Changes to a nanobody directed at a strand surface of RsbW

The nanobody covered a surface formed mainly by β-strands on the serine/threonine-protein kinase RsbW from Rhodococcus sp. OK302. Nonpolar side chains lay there among polar and charged ones, with a glutamate on an adjoining loop. All structures were computed, and each outcome describes a predicted shift in binding rather than a measurement.

Target sequence: MLYRSTIEIPTHPAPFTTTALRELIAKLTRDCGVDADTTADLMLAINEAAIFLLSHAARDNVLKCQCALQTGVLRVMLATRMGSQIPPDPYSFELYLVRQLVDRMDLELHSESSASSPTAILVLEKVISRNAL

Starting nanobody: QVQLVESGGGLVQAGGSLRLSCAASGIYVFFATMAWYRQDPGKQRALVARISADGITNYDDSVKGRFTISRDNAKNTVHLQMNSLKPEDTAVYYCNAYSWILDRNYWGQGTQVTVSS

Numbering is sequential along each chain, not an antibody scheme. Initially, the binder's CDR1 laid Tyr28, Phe30 and Phe31 around target Ala68 and Met77, while Asp54 in CDR2 paired with target Arg4. In CDR3, Trp100, Ile101 and Leu102 stretched across the strands, and Arg104 reached target Glu112. Each mutant was made from, and compared with, the best design so far, called the incumbent.

The first mutant carried histidine in place of Tyr28, serine in place of Ala53 and tyrosine in place of Arg104, and was predicted to be helpful. Ser53 hydrogen-bonded to target Arg4, which alanine had only grazed. His28 kept target Met77 but lost Arg75. The salt bridge to target Glu112 disappeared, although Tyr104 still lay against it and binder Tyr106 gained a hydrogen bond to it. The new bonds may have outweighed the losses, and all three changes were kept.

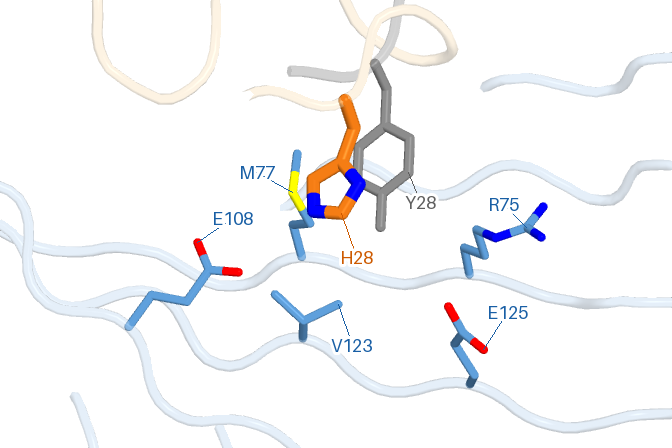
Histidine (new, orange) in place of Tyr28 (old, gray), with target Arg75, Met77 and Glu108 (blue). Dashes in these pictures mark polar contacts in a single prediction; the text counts only contacts that most of the models share.

Tyrosine in place of Phe30, phenylalanine in place of Leu102 and serine in place of Tyr104 were together predicted to be very harmful. Tyr30 shifted from target Leu2 toward Arg75, while Phe102 kept leucine's partners. Neither Ser104 nor binder Tyr106 rested against target Glu112, so poorer coverage of that loop may have contributed.

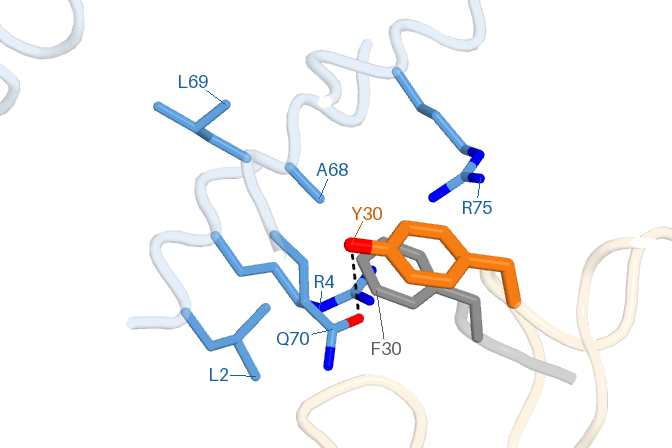
Tyrosine in place of Phe30, with target Leu2, Ala68, Gln70 and Arg75.

Combining methionine in place of Phe30, asparagine in place of Leu102 and leucine in place of Tyr104 was also predicted to be very harmful. Met30 lost target Leu2 and Ala68, Asn102 lost target His110, and binder Tyr106 let go of target Glu112, thinning the interface at both ends.

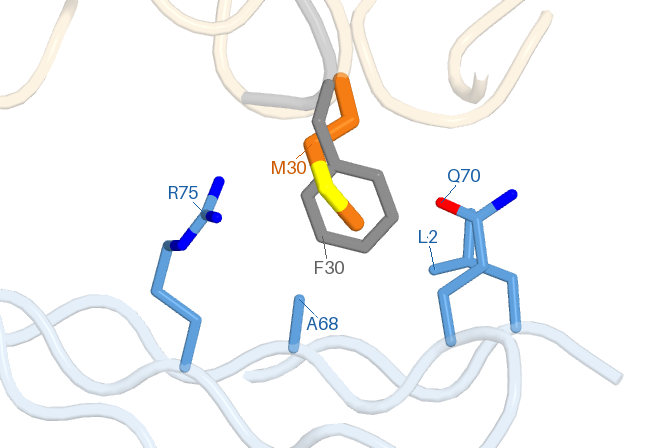
Methionine in place of Phe30, with target Leu2, Ala68 and Gln70.

For isoleucine in place of both Phe31 and Asp54, with phenylalanine in place of Tyr106, the predicted effect was severely harmful. No reliable binding arrangement emerged. Removing the ring that spanned target Gln66, Ala68 and Met77, or the hydroxyl available to target Glu112, could have mattered.

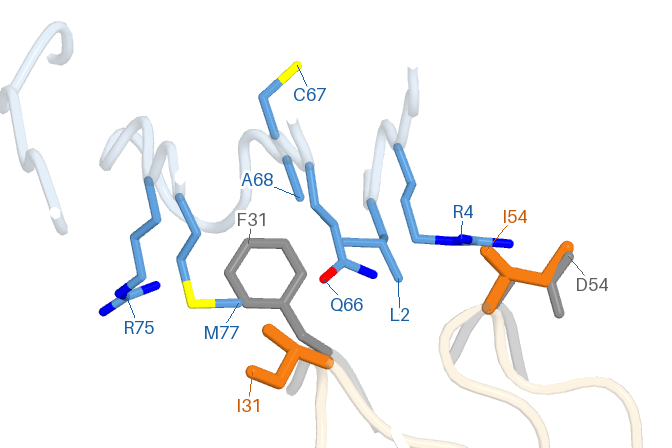
Isoleucine in place of Phe31 and Asp54, laid onto the incumbent's pose, with target Arg4, Gln66 and Met77.

Isoleucine in place of Thr33 was predicted to be harmful. Neither residue touched the target consistently, but nearby binder Phe31 lost its backbone hydrogen bond to target Gln66, suggesting an indirect effect through CDR1.

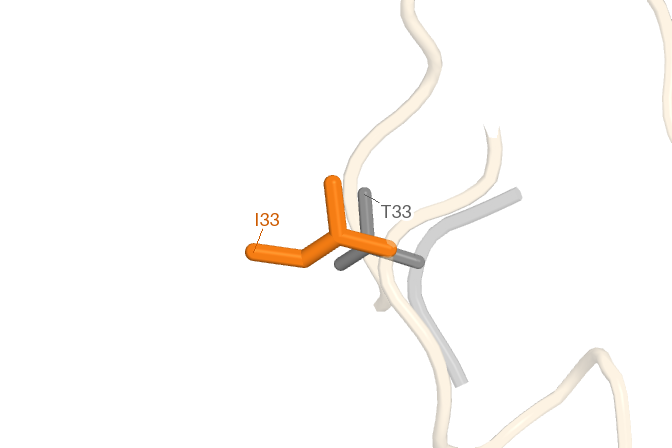
Isoleucine in place of Thr33.

A mutant with glutamine in place of Asp54 and tyrosine in place of Ile101 was predicted to be very harmful, and could not be placed with confidence. Asp54 had been marginal to the interface, whereas Ile101 had sat among target Lys64, Cys65, Met77 and Ala79, where a tyrosine ring may not fit.

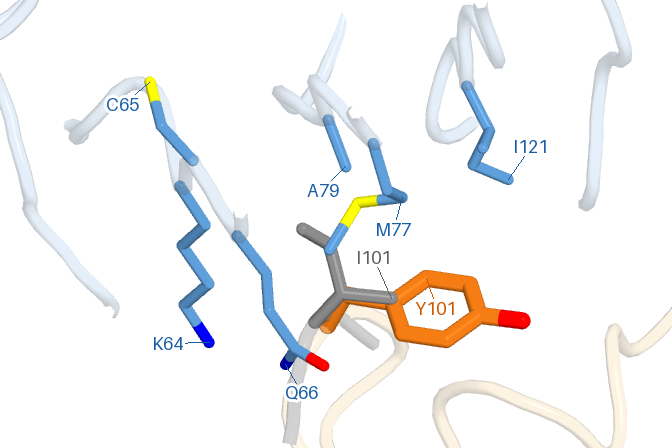
Tyrosine in place of Ile101, with target Lys64, Met77 and Ala79.

On its own, glutamine in place of Leu102 was predicted to be harmful. It gained a hydrogen bond to target His110 and kept Ile121, but lost Thr119. The polar bond apparently did not repay the loss of leucine's nonpolar fit.

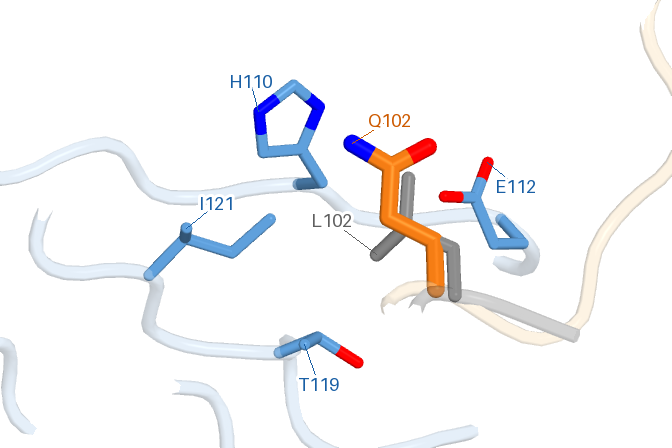
Glutamine in place of Leu102, with target His110, Thr119 and Ile121.

Isoleucine in place of Phe30, paired with threonine in place of Ser52, was predicted to be helpful. Ile30 met the same target residues, Leu2, Ala68 and Gln70, Thr52 made no lasting contact, and binder Phe31 lost its backbone bond to target Gln66. These contacts did not explain the gain. Both changes entered the incumbent.

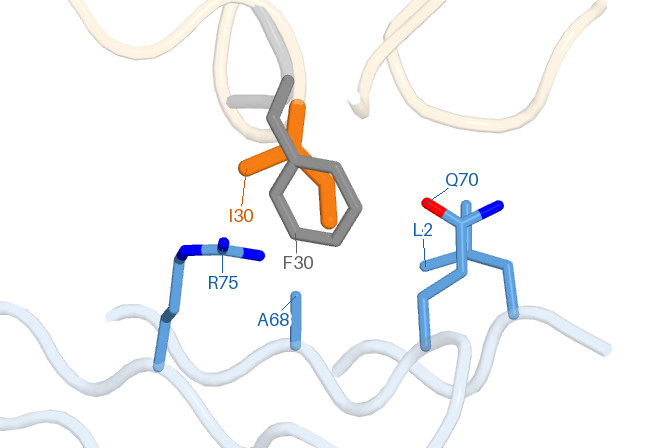
Isoleucine in place of Phe30, with target Leu2, Ala68 and Gln70.

With aspartate in place of Trp100, the predicted effect was harmful. Tryptophan had covered target Thr6, Glu8, Lys64 and Gln66 and made a backbone hydrogen bond to Lys64. Aspartate hardly reached this patch, suggesting that broad coverage mattered more than a negative charge near the lysine.

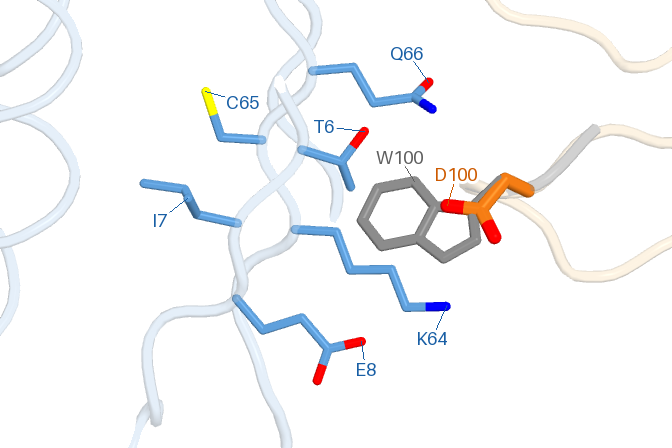
Aspartate in place of Trp100, with target Thr6, Glu8, Lys64 and Gln66.

Leucine in place of Phe31 together with tyrosine in place of Ile101 was predicted to be strongly harmful. The modelled complex was too uncertain to interpret. Both original residues had lain against target Gln66 and Met77, so either change could have disturbed the centre of the interface.

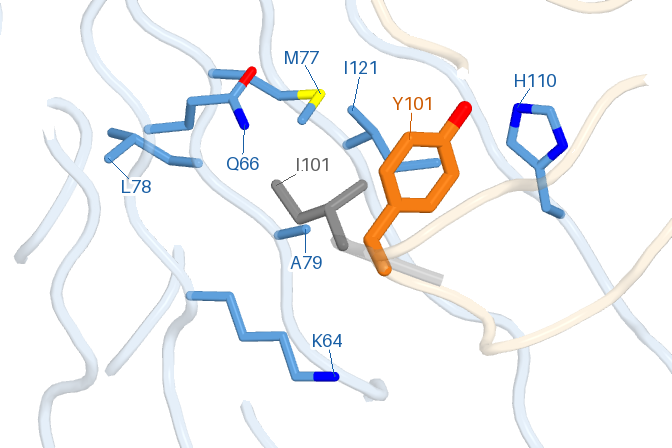
Tyrosine in place of Ile101, with target Gln66, Met77 and Ala79.

Lysine in place of Ile30, aspartate in place of Trp100 and histidine in place of Leu102 made a combination predicted to be very harmful. No dependable pose was found, plausibly because three hydrophobic contact residues became charged or polar at once.

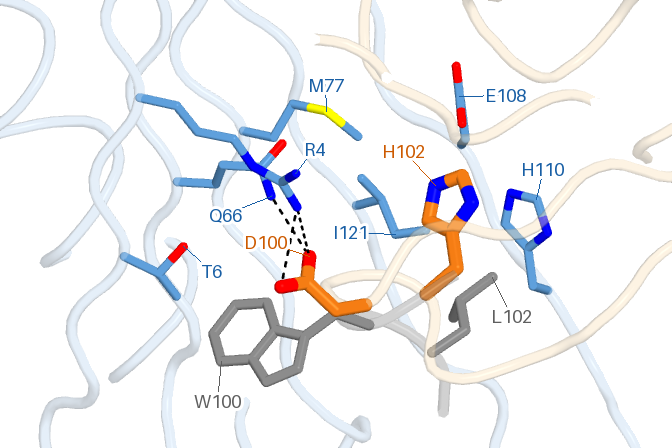
Aspartate in place of Trp100 and histidine in place of Leu102, with target Thr6, Gln66, His110 and Ile121.

Glycine in place of Ser53 and methionine in place of Leu102 were jointly predicted to be harmful. Methionine retained leucine's partners and added target Glu112, while glycine gave up the hydrogen bond to target Arg4. That loss or methionine's greater flexibility might have been responsible.

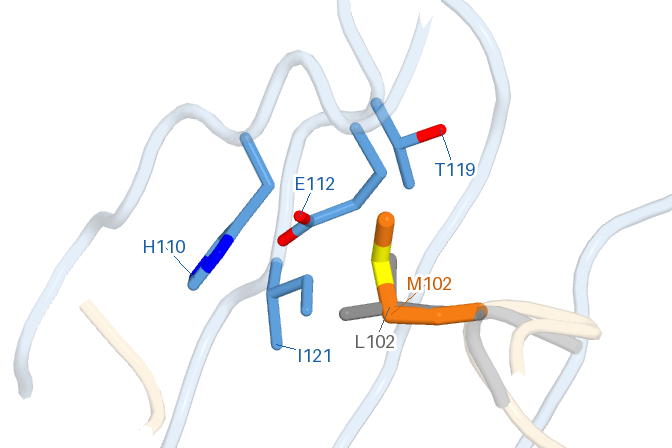
Methionine in place of Leu102, with target His110, Glu112, Thr119 and Ile121.

Another mutant had tyrosine in place of Phe31, methionine in place of Ser53 and phenylalanine in place of Tyr106, and was predicted to be highly harmful. Tyr31 lost target Gln66, Cys67 and Ala68, and binder Ile30 lost its contacts too. Hydrogen bonds to target Arg4 and Glu112 also vanished, consistent with removing the hydroxyls at binder positions 53 and 106.

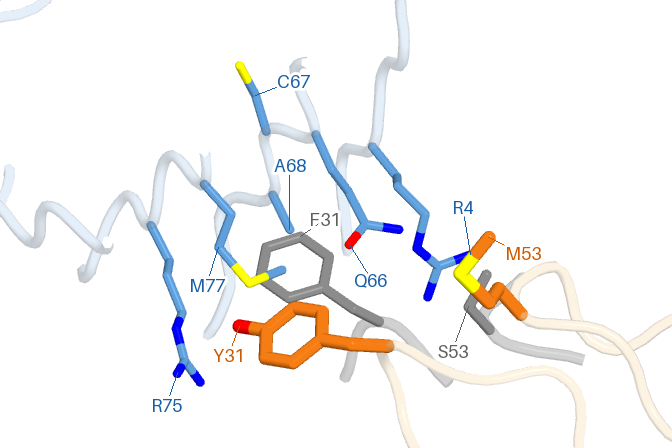
Tyrosine in place of Phe31 and methionine in place of Ser53, with target Arg4, Gln66 and Met77.

Restoring phenylalanine in place of Ile30 and arginine in place of Tyr104 was predicted to be harmless but no improvement, so the incumbent stayed. Phe30 exchanged target Leu2 for Arg75. Arg104 recovered its salt bridge to target Glu112 as binder Tyr106 lost its hydrogen bond there, perhaps an even trade.

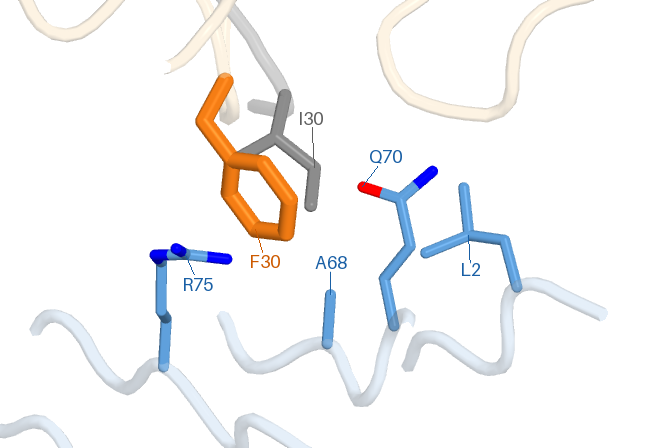
Phenylalanine in place of Ile30, with target Leu2, Ala68, Gln70 and Arg75.

Lysine in place of His28 was predicted to be harmful. Histidine had only brushed target Met77, Glu108 and Val123, whereas lysine brought a positive charge close to target Arg75, which probably repelled it.

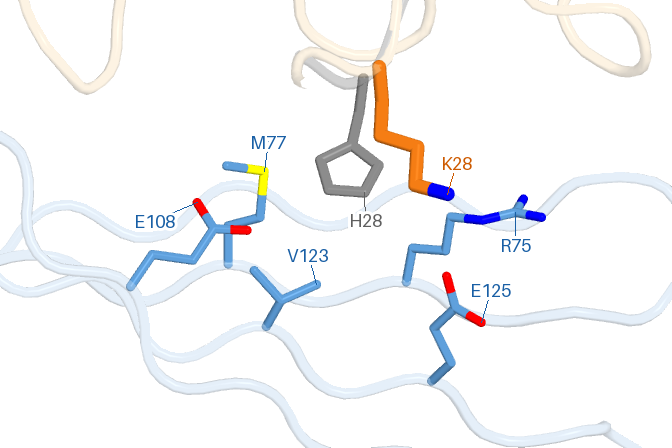
Lysine in place of His28, with target Arg75, Met77 and Glu108.

Phenylalanine in place of Val29 was predicted to be helpful and was carried forward. Neither side chain engaged the target steadily. However, neighbouring His28 settled against target Met77 and Val123 and hydrogen-bonded to Glu108, while binder Ile30 left target Leu2 and Ala68. The larger residue may have repositioned CDR1.

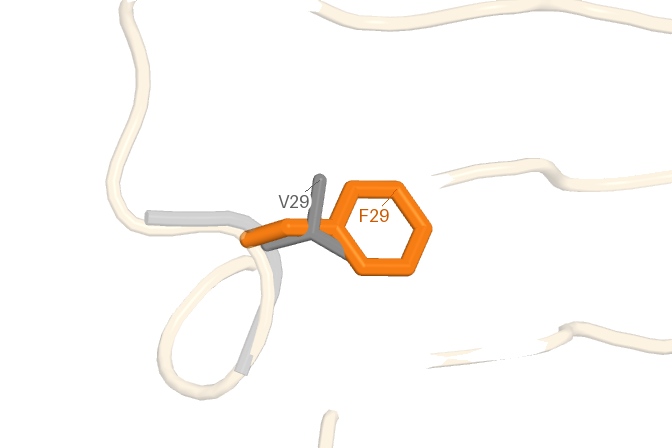
Phenylalanine in place of Val29.

Methionine in place of Phe31, with alanine in place of Asp103, was predicted to be harmless, though without benefit, and was not adopted. Met31 kept all the ring's target partners except Leu2 and added a backbone hydrogen bond to Gln66, suggesting that a flexible nonpolar chain could serve here. Binder position 103 only skimmed target Lys64 either way.

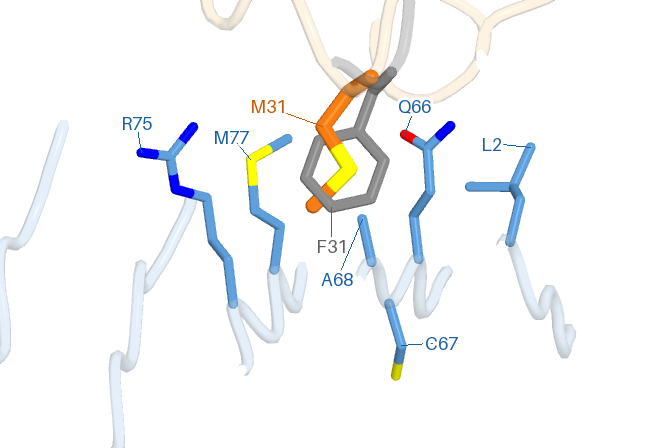
Methionine in place of Phe31, with target Gln66, Ala68 and Met77.

Proline in place of Phe31 and valine in place of Leu102 were together predicted to be very harmful. Valine preserved leucine's partners, but proline retained only target Gln66. Its small, rigid ring probably left the patch around target Ala68 and Met77 poorly filled.

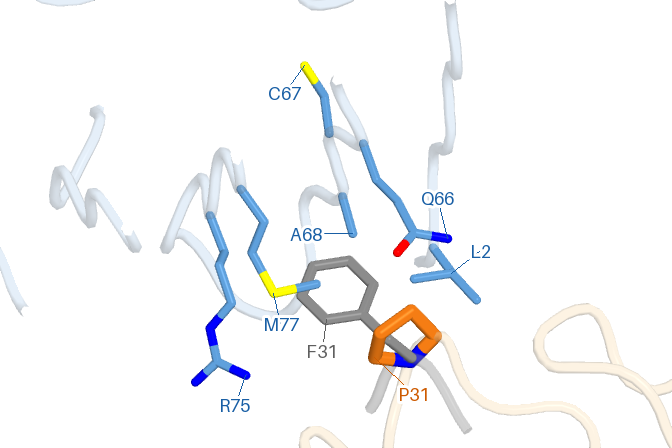
Proline in place of Phe31, with target Gln66, Ala68 and Met77.

The best design overall was the mutant that introduced Phe29, which also carried His28, Ile30, Thr52, Ser53 and Tyr104. It was predicted to bind far better than the starting nanobody, with a confidently modelled interface.

Final nanobody: QVQLVESGGGLVQAGGSLRLSCAASGIHFIFATMAWYRQDPGKQRALVARITSDGITNYDDSVKGRFTISRDNAKNTVHLQMNSLKPEDTAVYYCNAYSWILDYNYWGQGTQVTVSS

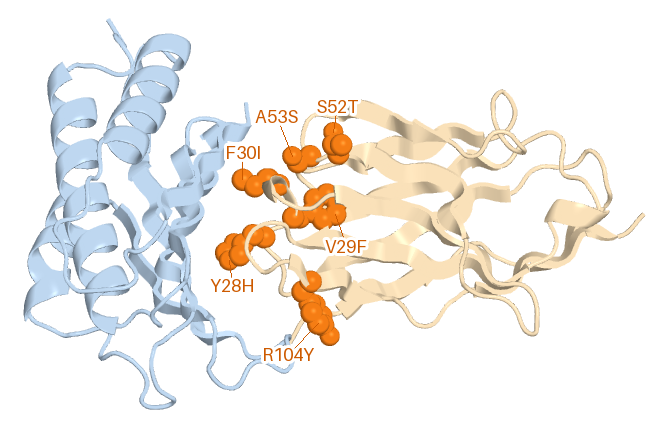
The final complex, with the target pale blue, the binder pale orange and side chains differing from the start as orange spheres.

The predictions favored a hydrophobic centre on the binder: phenylalanine or perhaps methionine at 31 over target Ala68 and Met77, Trp100 across target Lys64 and Gln66, Ile101 beside target Ala79, and Leu102 against target His110, Thr119 and Ile121. Around it they favored polar partners, with His28 facing target Arg75 and Glu108, and Tyr104 and Tyr106 at target Glu112. Phe29 appeared to help indirectly, while Ile30, Thr52 and Ser53 were favored only within combinations. Single changes argued against lysine at binder position 28, isoleucine at 33, aspartate at 100 and glutamine at 102. Combined changes argued, less conclusively, against tyrosine at 101, phenylalanine at 106, and isoleucine, leucine, tyrosine or proline at 31.